# Minibinder design against a bacterial PRTase associated wHTH domain-containing protein

Target sequence: MKGSEKQVLNIIKELEQTDKESVAFKLGISIEYVAQICSILIKDGYIEEKPSGKFKLTLRGKKFTSSVKAKKPLVSI

Starting binder sequence: SLKMRKIKEAQQEIVNWFYEFVDKDTQKLGDSLLQHFQKAIDSEKFLLKILNQLEQNEDIPSPEFKQLVRKAKKVVQQ

Modelled complex:
């Protein structure tokens, strides 16, 4: 995944639900470029567009931007 | 048997949950879990012990993950 795509995903995660304009403002890039990135992320299943035109992370997007930090083994048998 | 196939499918769904992360250390947790499931292949009691530990794991608060674990428990207990 390209760096700009990761940046967009992280902003959508931070804002929980946002639009192209807000993402473009936070990144200092054009709304048109954000729209292109969002289209790729939708196609790949990382975000979904709500009827309002706002984006949110899918479960796949949440997993991509996170990790499991296990302090001990998952199973101790 | 049909039950054993459903059990294997439910186990794989749990392991695949880890493989969808980009983080390599998180993916390795999936590999470790697969090894535990393999060791439990002949013991439903052992398998339920593993599933109970996963359900109660404090490092994984995800409702989606816990739902996958509960689904597996239901299949085993049928």
């Amino acid at each position: 995944m390209k760096g700009s795509e990761k940046q967009v995903l992280n902003i959508i995660k931070e804002l929980e639900q946002t639009d192209k304009e807000s993402v473009a403002f936070k990144l200092g890039i054009s709304i048109e470029y954000v729209a292109q990135i969002c289209s790729i992320l939708i196609k790949d299943g990382y975000i979904e567009e709500k009827p309002s035109g706002k984006f949110k992370l899918t479960l796949r997007g949440k997993k991509f931007t996170s990790s499991v930090k296990a302090k001990k083994p998952l199973v101790s048998i | 048997s049909l039950k054993m196939r459903k059990i294997k499918e439910a186990q794989q769904e749990i392991v695949n949950w880890f493989y969808e992360f980009v983080d390599k250390d998180t993916q390795k947790l999936g590999d470790s879990l697969l090894q535990h499931f393999q060791k439990a292949i002949d013991s439903e009691k052992f398998l339920l012990k593993i599933l109970n530990q996963l359900e109660q794991n404090e490092d994984i608060p995800s409702p989606e993950f816990k739902q996958l674990v509960r689904k597996a428990k239901k299949v085993v207990q049928q």

All structures and binding outcomes here are computed predictions, and none was measured in an experiment.

## Helix 2 and the end of helix 1

Trial 1 made Leu33Glu in the binder's helix 2 and gave a poorer predicted binder than the start. The mutation exchanged a hydrophobic side chain for an acid, but neither design could be placed reliably on the target, so no contact explained the result.

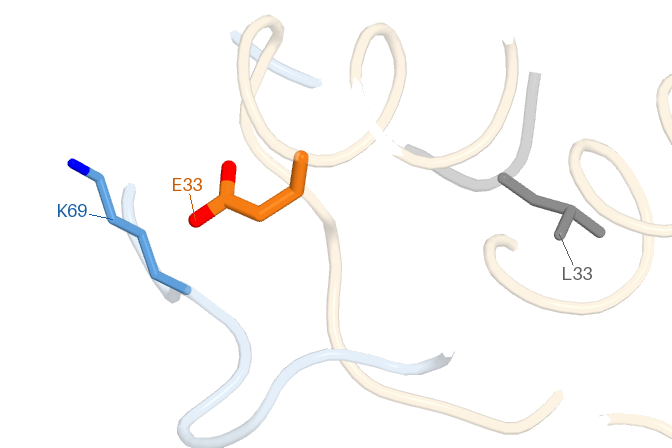
Leu33Glu with the old binder laid onto the new pose, showing the old side chain in gray, the new one in orange and target Lys69 in blue. Throughout, dashed lines are the polar contacts of just the one model drawn; only those that persist from model to model count as bonds in the text.

Trial 2, His36Arg in the same helix, was predicted to weaken binding. With a longer, positively charged side chain there, the binder's position on the target remained uncertain.

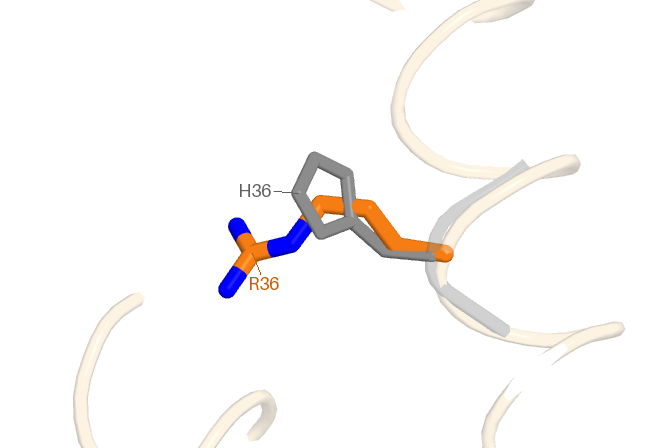
His36Arg with the old binder laid onto the new pose and no target residue near enough to draw.

In trial 3, Phe21Arg in the loop after helix 1 made the design less likely to bind, by the model. An aromatic ring gave way to a flexible cation, again with no dependable interface to interpret.

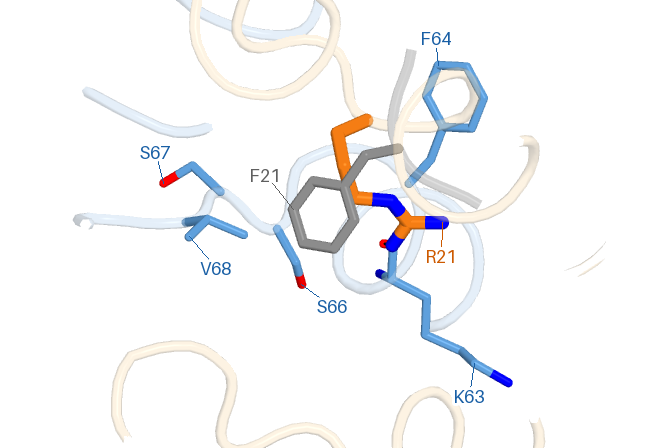
Phe21Arg with target Lys63, Phe64, Ser66, Ser67 and Val68.

Trial 4 tested Glu20Arg at the end of helix 1 and was inferior by the score. Reversing this charge did not settle the binder on the target, and the reason for the decline was unclear.

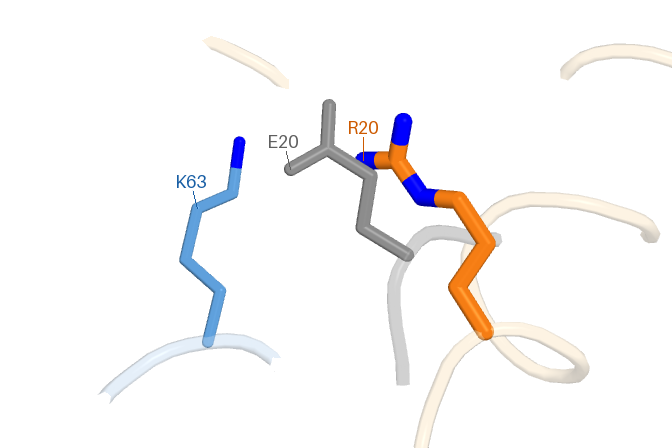
Glu20Arg with target Lys63.

Trial 5, Phe21Lys/Thr26Arg/Asp59Thr, was predicted to be harmful. These changes in two loops and helix 2 all made the binder more positive, but their effects could not be separated and the pose was still unreliable. The start remained the best design so far.

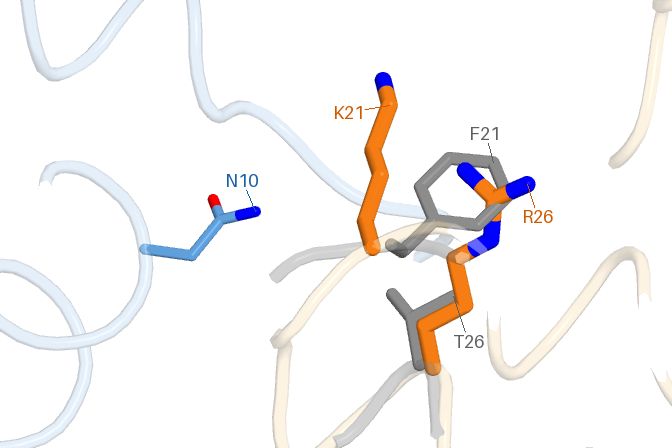
Phe21Lys/Thr26Arg with target Asn10, the old binder laid onto the new pose.

Trial 6 made Tyr19Arg in helix 1 and gave a better predicted binder. The design now had a well-defined position on the target, with the backbone of Arg19 hydrogen bonding to target Lys6. Since that bond did not use the arginine side chain, it left the advantage over tyrosine unexplained, and the effect may have been indirect. Arg19 was carried forward.

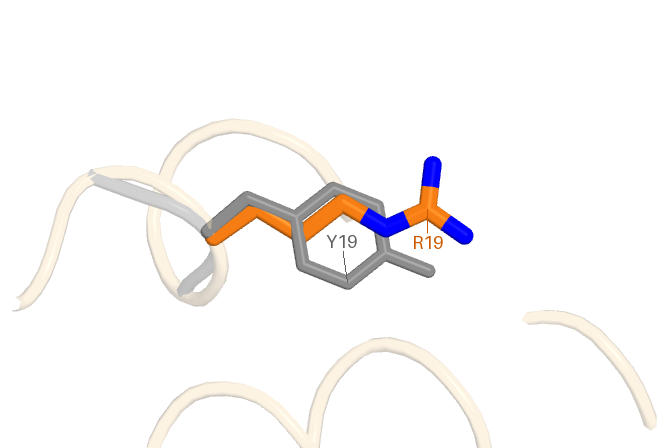
Tyr19Arg with the old binder laid onto the new pose and no target residue near enough to draw.

## The binder's loops and the target's C-terminal tail

Trial 7, Val22Arg/Leu29Val/Asp59Ala, was predicted to weaken binding greatly relative to the Arg19 design. Binder Val22, in the first loop, had nestled against target Lys6, Asn10 and Thr65 while sharing a backbone hydrogen bond with Phe64. Binder Leu29, in helix 2, had covered Val68, Ala70 and Leu74 of the target's tail. In the loop after helix 3, binder Asp59 had lain against target Lys69 and Ala70 and hydrogen bonded to the backbone of Lys71.

The variant could no longer be placed reliably. Crowding by arginine, the shorter reach of valine or alanine's lack of a hydrogen-bonding side chain could each have contributed, and none of the mutations was kept.

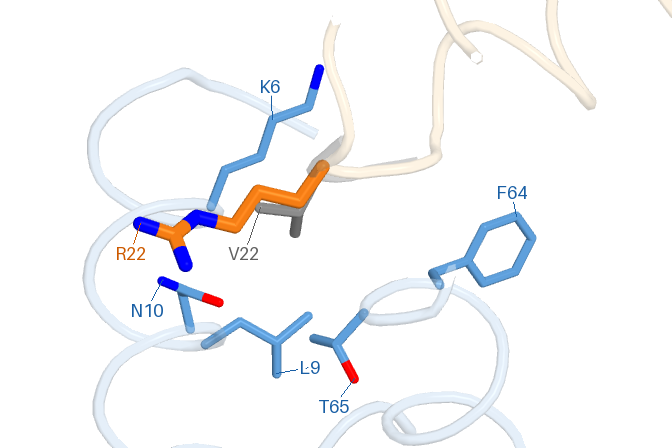
Val22Arg laid onto the earlier design's pose, with target Lys6, Leu9, Asn10, Phe64 and Thr65.

Trial 8 combined Gln11Val/His36Asn/Phe46Ile and was predicted to be harmless, with no clear gain. Binder position 11, in helix 1, had no lasting contact in either form. His36 had rested on target Val75, whereas Asn36 met target Ile77, and in helix 3 the smaller Ile46 only grazed that same residue, which Phe46 had pressed against. Elsewhere, binder Trp17 gained contact with target Phe64, and binder Leu54 with target Val75. Gains and losses may have cancelled, and the best design so far was unchanged.

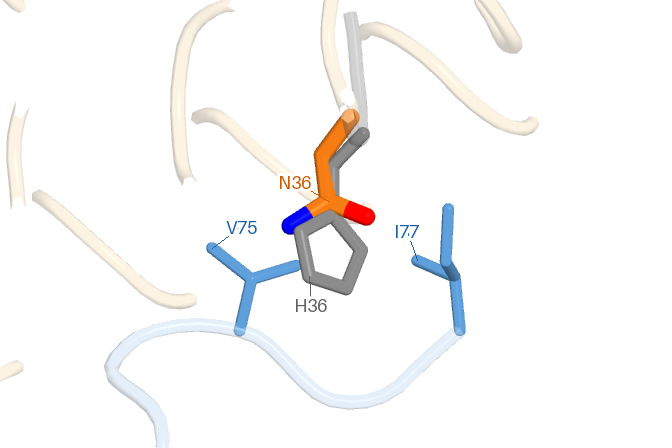
His36Asn with target Val75 and Ile77.

In trial 9, Leu29Thr/Ser62Asp made the design more likely to bind, by the model. The binder's loop residue Ser62 had lacked a steady partner, while Asp62 formed a salt bridge with target Lys63. The smaller, more polar Thr29 held on to target Leu74 but gave up Val68 and Ala70. Binder Ile60 also reached target Leu74, and binder Gln53 left target Val75. The new charge pair was a plausible source of the gain, although neither mutation was tested alone. Both were carried forward.

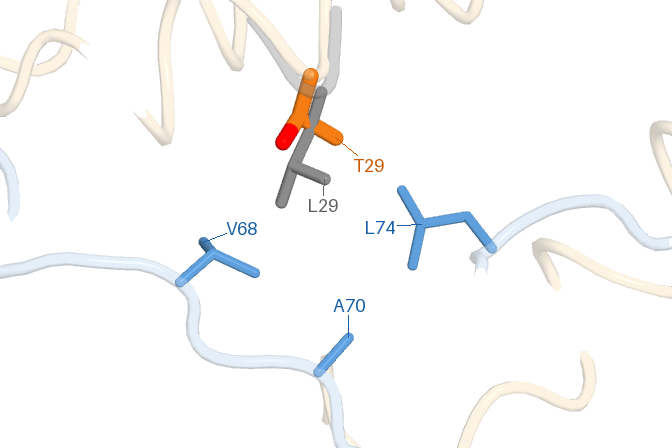
Leu29Thr with target Val68, Ala70 and Leu74.

Trial 10, Asn57Phe in the loop after helix 3, was far inferior by the score. Asn57 had only brushed target Leu74, yet with phenylalanine the binder lost its defined placement. So light a contact did not explain the size of the drop. Perhaps the loop needed a small polar residue to hold its shape, or had no room for a ring. Asn57 stayed.

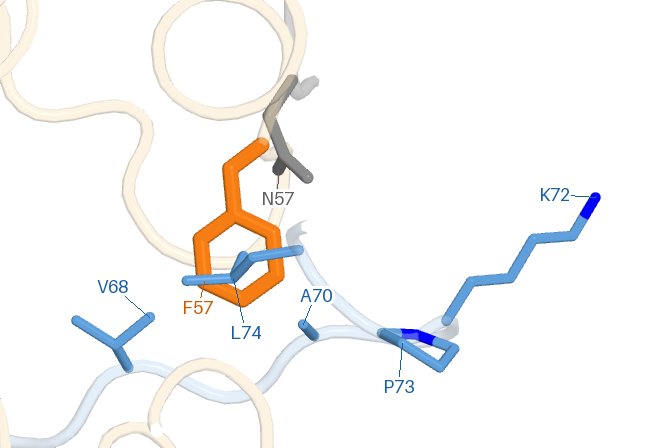
Asn57Phe laid onto the earlier design's pose, with target Val68, Ala70, Lys72, Pro73 and Leu74.

Trial 11 made Phe46Ile alone and was predicted to strengthen binding. As in trial 8, isoleucine made less contact with target Ile77 than phenylalanine had. The new contacts lay elsewhere: binder Glu20 formed a salt bridge with target Arg60, and binder Phe21 settled against target Lys63 and Ser67. The smaller side chain may have let the binder seat itself differently, a benefit that the accompanying mutations or different background of trial 8 could have masked. Ile46 joined the best design so far.

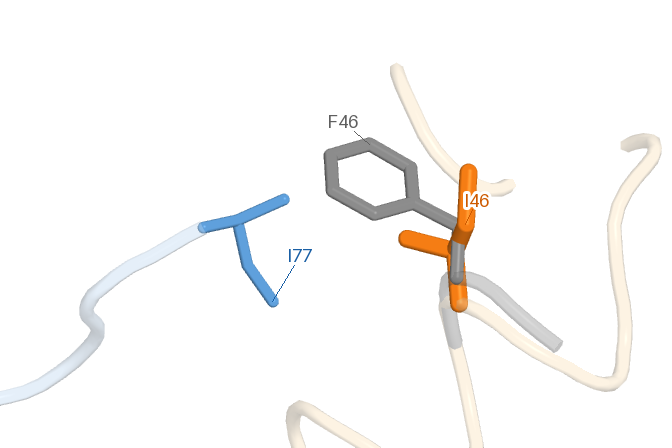
Phe46Ile with target Ile77.

Trial 12, Asp62Glu, gave a much poorer predicted binder. Glutamate kept the charge and added just one methylene group, but the salt bridge to target Lys63 disappeared and no steady contact replaced it. Binder Gln27 also lost a hydrogen bond to target Lys6. This suggested that side-chain geometry mattered in this loop, although the missing bridge may not have been the whole cause, since Ser62 had lacked it too. Asp62 was retained.

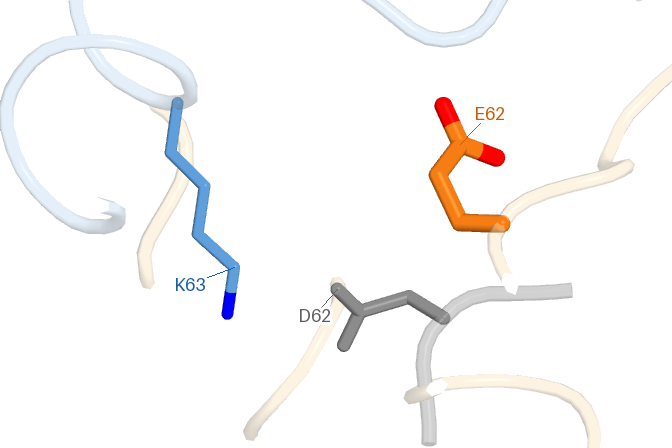
Asp62Glu with target Lys63.

Trial 13 introduced Thr29Leu/His36Asp/Lys39Ile along helix 2 and was predicted to be helpful. Binder Leu29 reached target Val68 as well as Leu74. Asp36 lay against target Ile77, whereas histidine had met Val75, and Ile39 also contacted target Ile77, whereas lysine had had no steady partner. Binder Gln53 returned to target Val75.

Farther away, binder Glu20 traded its salt bridge with target Arg60 for contact with target Met1 and a hydrogen bond to its backbone. The bond from binder Gln27 to target Lys6 was lost here too, so it appeared dispensable. Better nonpolar coverage of the tail's hydrophobic residues was a reasonable explanation for the gain, though no single mutation could be credited. All three were carried forward.

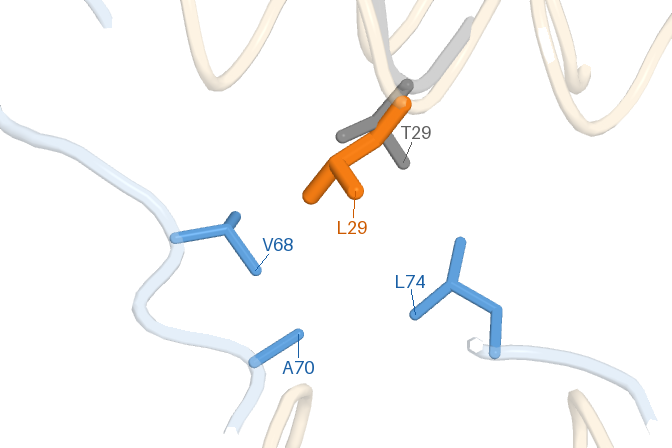
Thr29Leu with target Val68, Ala70 and Leu74.

## The surface around target Lys6, Phe64 and Val68

In trial 14, Glu20Gly left the design far less likely to bind, by the model. Binder Glu20 had leaned on target Met1 and Phe64 and hydrogen bonded to Tyr46 and the Met1 backbone, while glycine merely skimmed target Lys63. Its neighbors shifted as well: binder Trp17 and Phe21 came off target Phe64, and binder Arg19 lost its bond to target Lys6.

A new backbone hydrogen bond from binder Trp17 to target Lys63, and contact between binder Val22 and target Phe64, did not compensate. The glutamate probably anchored the end of helix 1, which glycine's flexibility may have loosened further. Glu20 was kept.

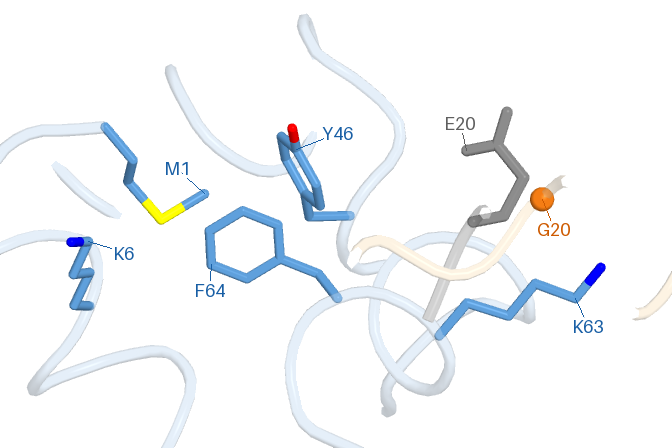
Glu20Gly with target Met1, Lys6, Tyr46, Lys63 and Phe64.

Trial 15, Phe18Ile/Phe21Leu/Ile39Leu, was predicted to be very harmful. Binder Phe18, in helix 1, had contacted target Leu74, binder Phe21 had spread across target Lys63, Phe64, Ser66 and Val68, and binder Ile39 had met target Ile77. Although every replacement was hydrophobic, the variant had no dependable position on the target and was set aside. Shape and size seemed to matter, possibly the broad faces of the aromatic rings, but the mutations were not tested separately.

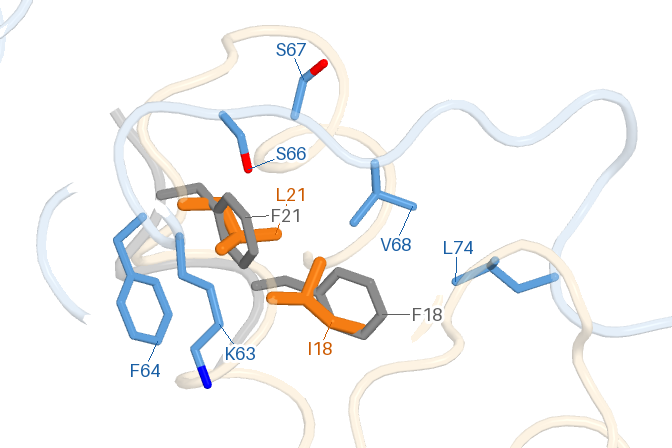
Phe18Ile/Phe21Leu laid onto the earlier design's pose, with target Lys63, Phe64, Ser66, Ser67, Val68 and Leu74.

Trial 16 made Glu9Lys/Leu29Lys/Asp36His and was greatly inferior by the score. Binder Glu9, in helix 1, had made no lasting contact, whereas Leu29 had covered target Val68 and Leu74, and Asp36 had touched target Ile77. The placement became uncertain again. Putting a charged lysine against nonpolar target residues was a likely cost, though the overall shift toward positive charge may also have suited this lysine-rich surface poorly. None of these mutations was adopted.

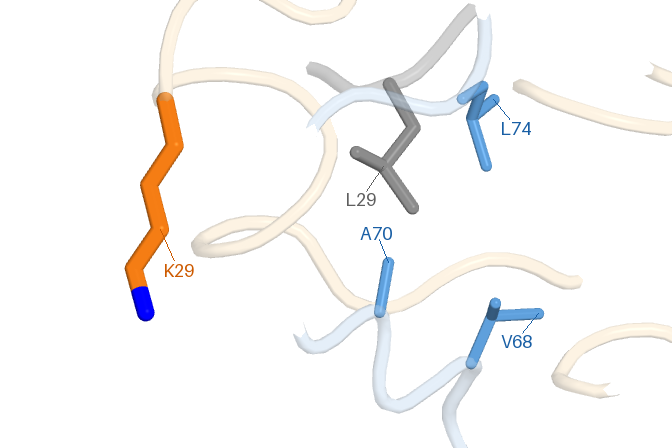
Leu29Lys laid onto the earlier design's pose, with target Val68, Ala70 and Leu74.

Trial 17, Val22Asn, was predicted to weaken binding. Asparagine preserved the backbone hydrogen bond with target Phe64, rested against that residue and hydrogen bonded to target Lys6, but it lacked valine's close fit against target Lys6, Asn10 and Thr65. Binder Trp17 moved from target Phe64 to Lys63, and binder Glu20 also met Lys63 while losing its bond to the backbone of target Met1. Binder Arg19 lost its bond to target Lys6. The new polar contact apparently could not replace a compact nonpolar fit, and Val22 stayed.

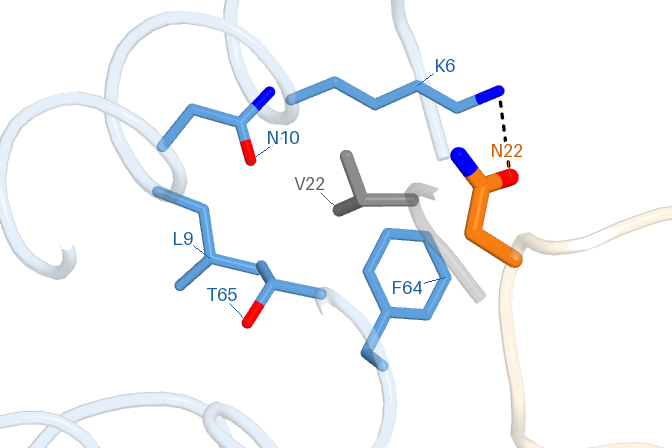
Val22Asn with target Lys6, Leu9, Asn10, Phe64 and Thr65.

## The interface as a whole

The best design overall came from trial 13 and differed from the start by Tyr19Arg/His36Asp/Lys39Ile/Phe46Ile/Ser62Asp. It was a far better predicted binder than the start, with a confidently modelled interface.

Final binder sequence: SLKMRKIKEAQQEIVNWFREFVDKDTQKLGDSLLQDFQIAIDSEKILLKILNQLEQNEDIPDPEFKQLVRKAKKVVQQ

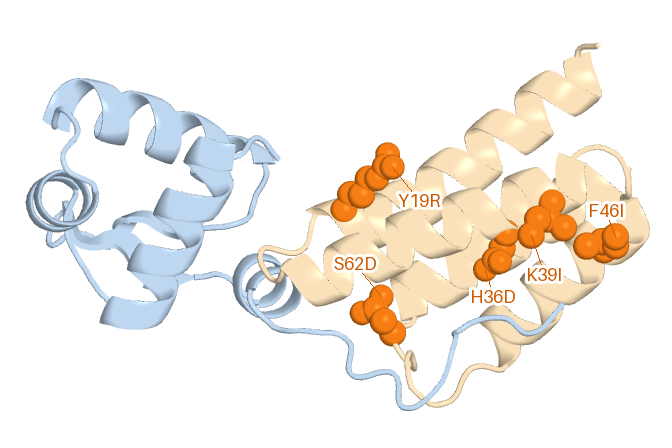
The whole final complex, with the target in pale blue, the binder in pale orange and the side chains that differ from the start as orange spheres.

Around target Phe64, the predictions favored a binder with aromatic Trp17 and Phe21, a glutamate at position 20 to hydrogen bond with target Met1 and Tyr46, and a compact valine at 22 whose backbone paired with the target's. Single mutations supported positions 20 and 22 most clearly. Nearby, acids complemented the target's basic residues, with binder Asp62 pairing with target Lys63, and binder Glu64 with target Arg60 and Lys63.

Along the target's tail, the favored surface was largely nonpolar. Binder Phe18, Leu29 and Ile60 together covered target Val68 and Leu74, while binder Ile39, Ile50 and Leu54 covered target Val75 and Ile77. Polar binder residues Thr26, Asp59 and Gln53 hydrogen bonded to the target backbone at Val68, Lys71 and Ser76, respectively. The predictions also preferred binder Arg19 to tyrosine and Ile46 to phenylalanine, for reasons their own contacts did not reveal.

The predictions argued against glycine or arginine at binder position 20, arginine at 21 or 36, asparagine at 22, glutamate at 33 and phenylalanine at 57. Combined mutations cast doubt on a positive charge at 22 or 29 and on removing the rings at 18 and 21. At position 62, they favored the short aspartate strongly over the longer glutamate.